Nanobody edits against a cytokinin riboside 5'-monophosphate phosphoribohydrolase

The surface covered by this nanobody consisted of a helix near the target's C-terminus, the tail following it, and neighboring loops and helices from earlier in the chain. The target was cytokinin riboside 5'-monophosphate phosphoribohydrolase from Candidatus Kaiserbacteria. Every structure and effect described here came from a computer prediction of the interface, with nothing measured.

Target sequence: MTTDLFANDKDIDQSWRVFTILAEFVQGFDMLRRYGSAVTFMGSARTLPSDPYHQAATELACMLAGEGVTIVTGGGEGIMGAANFGAYRAGGKSIGFNIKLPMEQKLNPYVTESKTFHYFFSRKVMLAYASEVYVFFPGGYGTFDELLEVLTLVQTRKIERVPIVLYSAEYWNPLVDVFKNVLAARGFINKEDLDLFVVRDTVESSFEYIADAINSRHKKRSRTENEVPTQQPS

Starting nanobody: QVQLVESGGGLVQPGGSLRLSCAASGFTLSGRQMNWYRQVPGQGLEWVTSILGKIFINYADSVKGRFTVSRDNPKSTVSLQMNSLKPEDTGVYYCMASQGGFFSEKHWGQGTQVTVSS

Computed backbone of the complex, before any changes:
């Protein structure tokens, strides 16, 4: 029980925590190997089911899952639960990468497979590697944290370039204005880095963008396969 | 154990048609990208088509309009309808199941021979 050794005990050498971290990565990547095309949904854990954003996340996830896409979230409530519910309605698969908190965080009931992390950074990495497309609904610090991590990883080419959708111009444009008018204008990012994401206001336009992106990625990836591994006619 | 078995290959005259089938066992097709590749004599492996769900379907330019891929998830089969066949379509056709994503695994069938000749 290596994770409990690190939790709240000052007697544990910080360097030994590396085993818990490694185990979380191994388990997370092992889980991801079992699923195919995936889209990660991020957003506020506080968004109520009556909220139009909750309804939009549910509908978009349902449409994607109906086409065989696995839905990935952080496993909590709000937007995360809406997306997992959308997958549930479609009879599809969904993953929750949950976090262990001092006050127990409840896994939403629509997740079909989950992994609970003790460390935020392990979970954050797993979410950043989970999917072919990332969709960000309005949210708080955790949503911004994951958005900025994915943007940085794509900008620095630490992960393959993946589509990033910001749902709601009303919510996201203030941040996009900071990217454009402060970061890019002052030379802290390139103007081309503003093309790493798109902003969308409807489920339909989001779905069309995501579908086109997935098809393009699949076609490109399929063209690079060069050999059948040792199966025929040996 | 995951297995893919192709069938339906054979000899056909130019302009003819064939329907290939790929039967899967040991896993469900739902949520998996299914692919057809072909090995042309004296050439490398060539991607033919991919399918995930109803709308994520892609074709190589060389077969677009002539070939149609489909899947029947309850029967665990993927089919490739090949129309207006040409001699350059001759080869061994392989079905491949992938999961997509960053660390996808790939499972290959044993192949079925398609020969287009007068």
């Amino acid at each position: 029980m290596t994770t409990d050794l690190f939790a709240n005990d000052k007697d544990i050498d910080q360097s030994w925590r590396v085993f818990t971290i490694l185990a979380e990565f191994v388990q997370g990547f092992d889980m991801l190997r079992r699923y195919g095309s995936a889209v990660t949904f991020m957003g506020s854990a506080r968004t109520l089911p009556s909220d139009p954003y909750h309804q939009a996340a549910t509908e978009l996830a349902c449409m994607l899952a109906g086409e065989g896409v696995t839905i990935v979230t952080g496993g909590g409530e709000g937007i995360m639960g809406a997306a997992n519910f959308g997958a549930y309605r479609a009879g599809g698969k969904s993953i929750g990468f949950n976090i262990k908190l001092p006050m127990e965080q409840k896994l939403n009931p629509y997740v079909t497979e989950s992994k609970t992390f003790h460390y935020f950074f392990s979970r954050k990495v797993m979410l950043a590697y989970a999917s072919e497309v990332y969709v960000f609904f309005p949210g708080g610090y955790g949503t911004f944290d994951e958005l900025l991590e994915v943007l940085t990883l794509v900008q620095t080419r630490k992960i393959e370039r993946v589509p990033i959708v910001l749902y709601s111009a009303e919510y996201w444009n203030p941040l996009v204005d900071v990217f454009k008018n402060v970061l890019a204008a002052r030379g802290f990012i390139n103007k081309e880095d503003l093309d790493l994401f798109v902003v969308r206001d409807t489920v339909e336009s989001s779905f069309e963008y995501i579908a086109d992106a997935i098809n393009s990625r699949h076609k490109k990836r399929s063209r690079t396969e060069n050999e059948v591994p040792t199966q025929q006619p040996s | 154990q995951v297995q893919l078995v192709e069938s339906g290959g054979g000899l056909v005259q130019p302009g003819g048609s064939l329907r290939l089938s790929c039967a899967a066992s040991g896993f469900t097709l739902s949520g998996r990208q299914m692919n057809w590749y072909r090995q042309v004599p004296g050439q490398g492996l060539e991607w033919v088509t991919s399918i995930l769900g109803k709308i994520f379907i892609n074709y190589a330019d060389s077969v677009k309009g002539r070939f149609t891929v489909s899947r029947d998830n309850p029967k665990s089969t993927v089919s490739l309808q090949m129309n207006s066949l040409k001699p350059e379509d001759t080869g061994v056709y392989y079905c491949m199941a992938s999961q997509g994503g960053f660390f996808s695994e790939k499972h290959w069938g044993q192949g079925t021979q398609v020969t287009v000749s007068s």

Numbering runs sequentially along each chain and follows no antibody scheme. Residues belong to the nanobody unless marked as the target's. Each variant was built on, and compared with, the best design so far, called the incumbent.

1. F56G ranked worse than the starting design. In CDR2, F56 had rested against target E67, V69, A211, I214 and N215, linking a loop to the C-terminal helix. With glycine, the nanobody could not be placed reliably, probably because this partly hydrophobic patch had lost the ring that filled it.

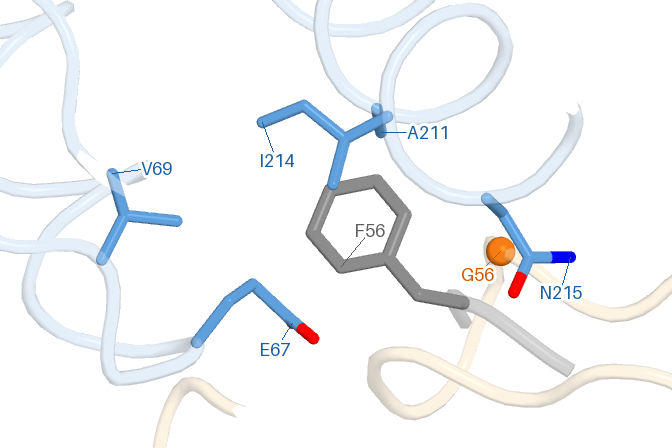
F56G is shown with the old side chain in gray, the new residue in orange, and target E67, V69, A211, I214 and N215 in blue. The close-ups each come from a single predicted structure, whose polar contacts are dashed; the discussion ignores those that don't recur across predictions.

2. I57L/N58L was disfavored by the calculation. I57 had only grazed target N215, whereas N58 had hydrogen-bonded to both its backbone and side chain. Leucine's side chain cannot make those bonds, a plausible cause, but the edits were not separated and the variant had no dependable binding geometry.

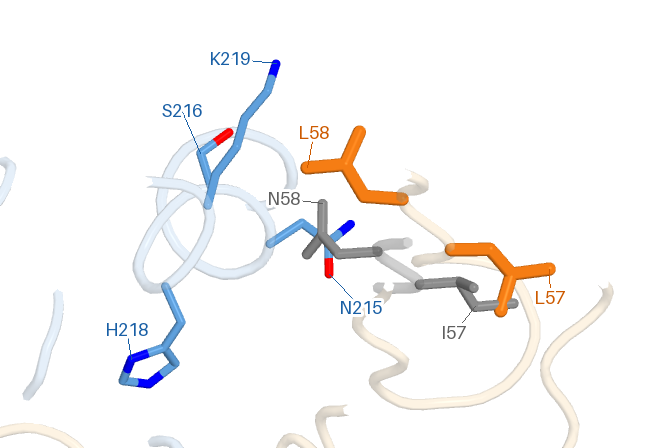
I57L/N58L is shown beside target N215, S216, H218 and K219.

3. Q33R/I55H ranked level with the incumbent and was not kept. In CDR1, R33 traded a hydrogen bond to target H218 for one to target S37 and a salt bridge with target E132. H55 added a hydrogen bond to target E67. Framework Y37 lost its contacts with target S222 and E225, so gains and losses may have canceled.

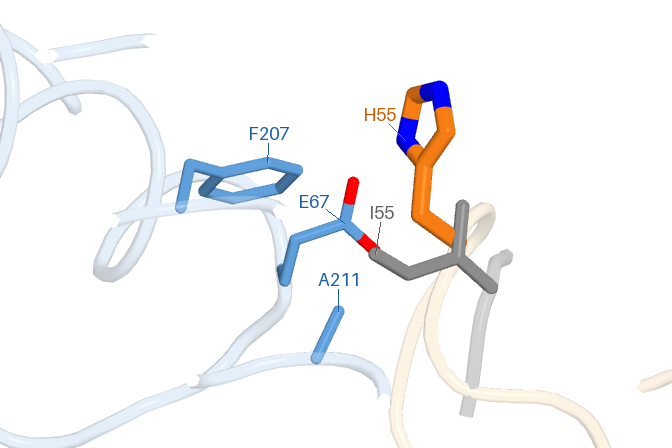
I55H is shown with target E67, F207 and A211.

4. F103L left predicted binding essentially unchanged, and the incumbent stayed. The CDR3 phenylalanine had leaned on target F29, while leucine lay against target R33 on the same helix. The aromatic ring appeared dispensable here.

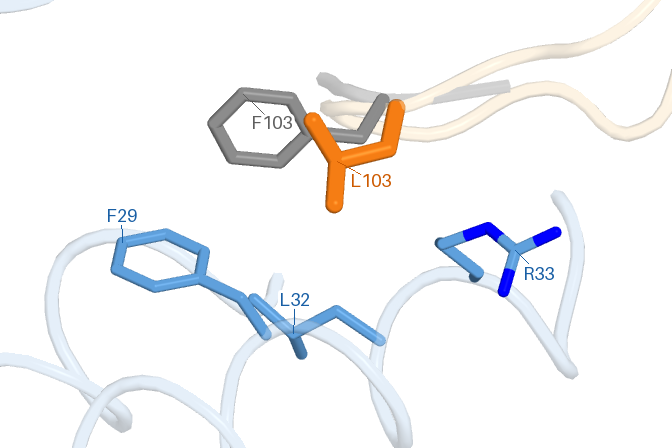
F103L is shown near target F29, L32 and R33.

5. G53K/K106R ranked about the same and was set aside. K53 reached the backbone of target G66 with a hydrogen bond, but neighboring K54 lost its backbone bond to target E67, possibly an even trade. R106 preserved the salt bridge with target E225, as expected from another positive side chain.

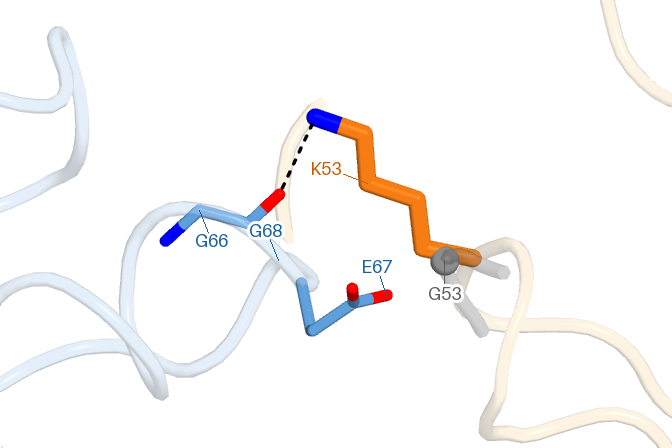
G53K is shown alongside target G66, E67 and G68.

6. K54A was neutral in the calculation, so the starting design remained the incumbent. Position 54 bonded to target E67 through its backbone, which alanine did too.

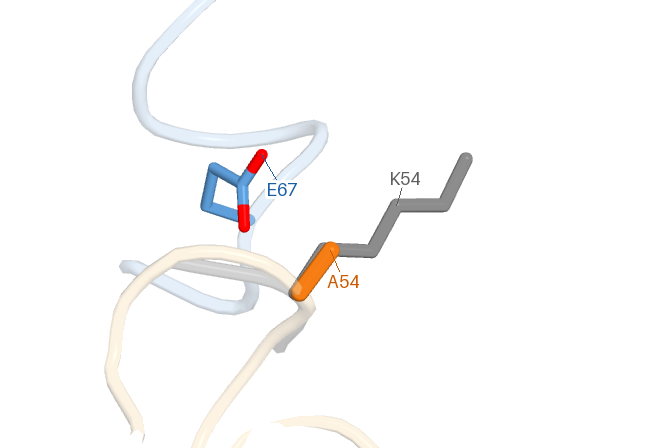
K54A is shown next to target E67.

7. S98E/F102L was predicted to boost binding and became the incumbent. In CDR3, S98 had lacked a steady partner, and E98 only brushed target S222. L102 sat against target Y129 as phenylalanine had, while K106 lost some contact with target E225. These contacts did not explain the gain, and neither edit could be credited alone.

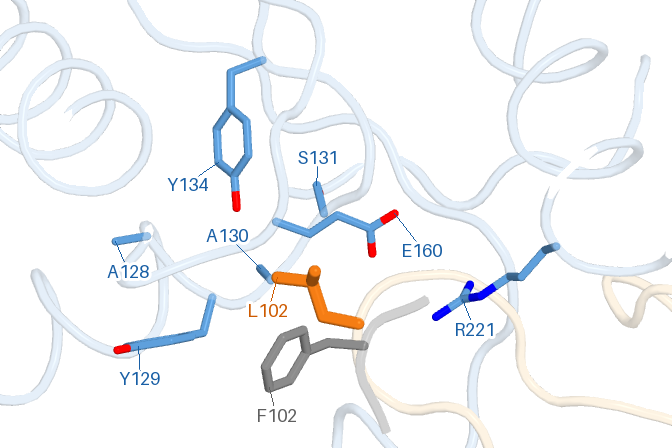
F102L is shown with target residues including A128, Y129, Y134 and R221.

8. R32N/F56Y ranked far lower. R32 had made only glancing contact with target R34, while F56 had occupied the patch around target V69, A211 and I214. No reliable placement emerged for the variant. Tyrosine's hydroxyl may have been too bulky or polar for that patch, although R32N could also have contributed.

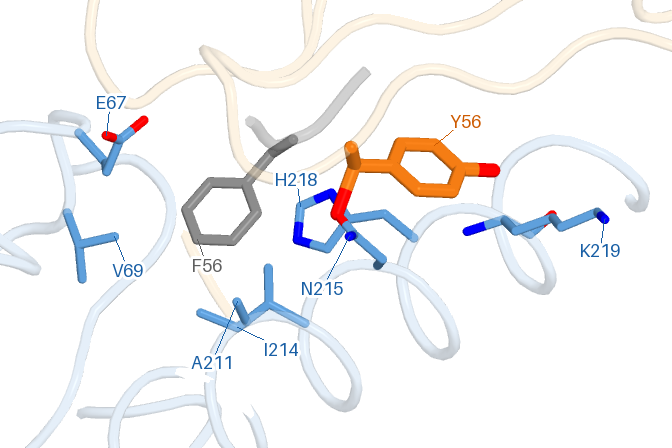
F56Y is shown among target residues including E67, V69, A211 and I214.

9. L52Y ranked far higher and was carried forward. Leucine had touched just target G68. Tyrosine lay against target S37, G68 and H218 and hydrogen-bonded to the backbones of the first two. Its ring probably filled the space between these loops and the helix, with the hydroxyl satisfying exposed backbone groups. Elsewhere, Q33 gained a hydrogen bond to target R221, and Q99 one to the backbone of target R34.

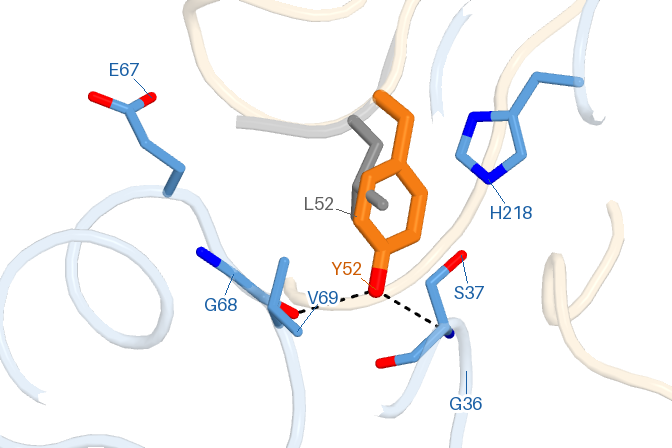
L52Y is shown with target G36, S37, E67, G68, V69 and H218.

10. Y52L/F56L was predicted to diminish binding sharply. Reverting position 52 removed tyrosine's hydrogen bonds, and L56 no longer reached target V69, I214 or N215. The nanobody shifted, and Q33, N35 and Y37 all lost their bonds to target S222. Undoing the previous gain might have been enough to cause the drop, so the cost of L56 itself remained uncertain.

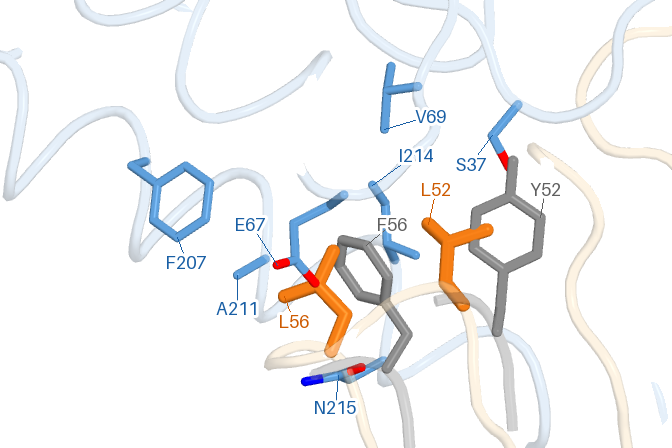
Y52L/F56L is shown with target residues including S37, E67, V69, A211 and I214.

11. N35Y/G100V ranked far worse. In CDR1, tyrosine replaced a hydrogen bond to target S222 with simple packing. In CDR3, valine pressed against target G36 and R221, which glycine had hardly touched, and adjacent Q99 lost its hold on target R34. Added bulk at either site may have disturbed the surrounding polar contacts.

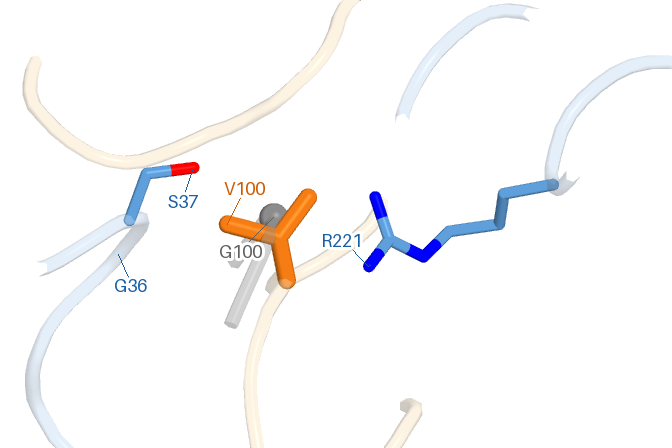
G100V is shown beside target G36, S37 and R221.

12. G31Q/N58D was strongly disfavored by the calculation. Q31 found a hydrogen bond to target T70, and D58 formed salt bridges with target K219 and R223. However, the bonds from N58 to target N215 disappeared, as did those from Q33 to target R221 and from S50 to target S222. The new contacts apparently failed to compensate. As in variant 2, suspicion fell on losing N58, though that edit was again not isolated.

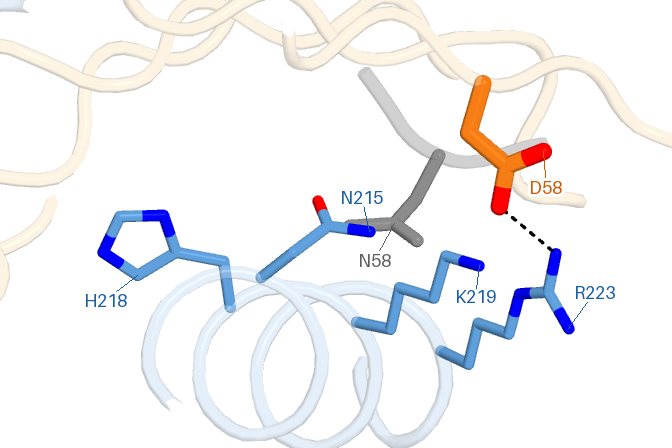
N58D is shown with target N215, H218, K219 and R223.

13. Q33E ranked far lower. Glutamine had hydrogen-bonded to target R221 and S222. Glutamate made a salt bridge with target R221 and a hydrogen bond to target H218, but none to target S222. The two side chains are nearly the same size, so the likely costs were losing the amide's hydrogen-bond donor and drawing a charge out of water.

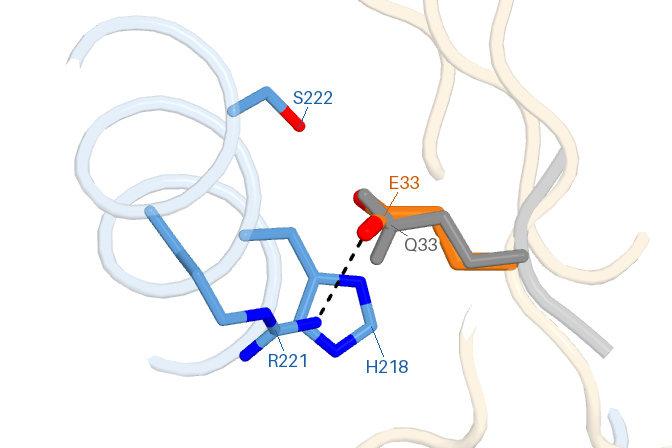
Q33E is shown near target H218, R221 and S222.

14. E98I ranked better and became the incumbent. E98, which by then formed a salt bridge with target R221, gave way to an isoleucine resting against that same arginine. Q33 gained a bond to the backbone of target H218, Y52 reached target G36, and L102 met target F29, although S50 lost its bond to target S222. Nonpolar contact with arginine's long side chain may have suited this spot better than charge pairing.

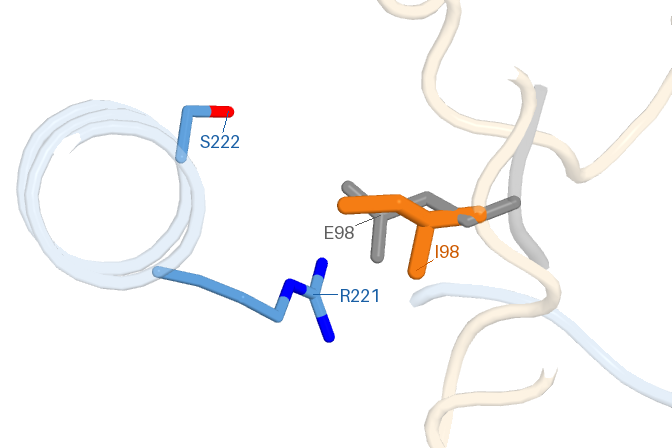
E98I is shown with target R221 and S222.

The best design overall carried L52Y/S98I/F102L. It ranked far better than the start, and its interface was predicted with confidence.

Final nanobody: QVQLVESGGGLVQPGGSLRLSCAASGFTLSGRQMNWYRQVPGQGLEWVTSIYGKIFINYADSVKGRFTVSRDNPKSTVSLQMNSLKPEDTGVYYCMAIQGGLFSEKHWGQGTQVTVSS

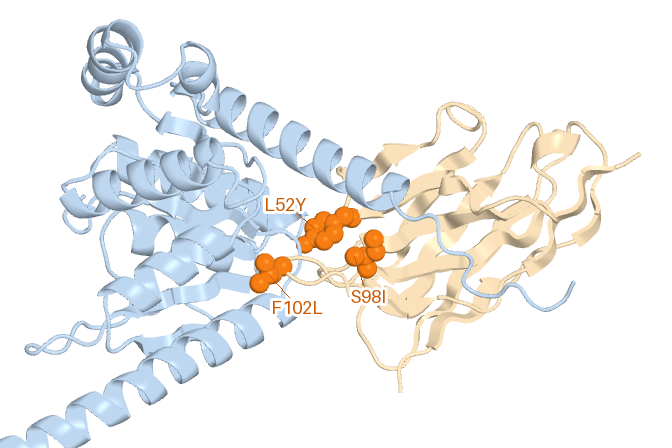
The final complex is shown with the target in pale blue, the nanobody in pale orange, and side chains differing from the start as orange spheres.

For this target, the predictions favored two aromatics in CDR2: tyrosine at 52, bonding to the backbones of target S37 and G68, and phenylalanine at 56, covering target V69, A211 and I214. Along the target's C-terminal helix they favored neutral amides, most clearly Q33 and, on the evidence of paired edits, N35 and N58. Isoleucine was preferred over glutamate at 98, against target R221. Framework Y37, L45, W47 and W108 covered the helix end and tail but were never varied, while positions 53, 54, 55, 103 and 106 tolerated the edits tried.

The predictions argued against removing the ring at 56 and, less certainly, against adding a hydroxyl there or bulk at 35 and 100. They also cautioned against adding acids simply because the target helix is rich in lysine and arginine: variants that gained salt bridges at 33 or 58 while losing amide hydrogen bonds ranked far worse.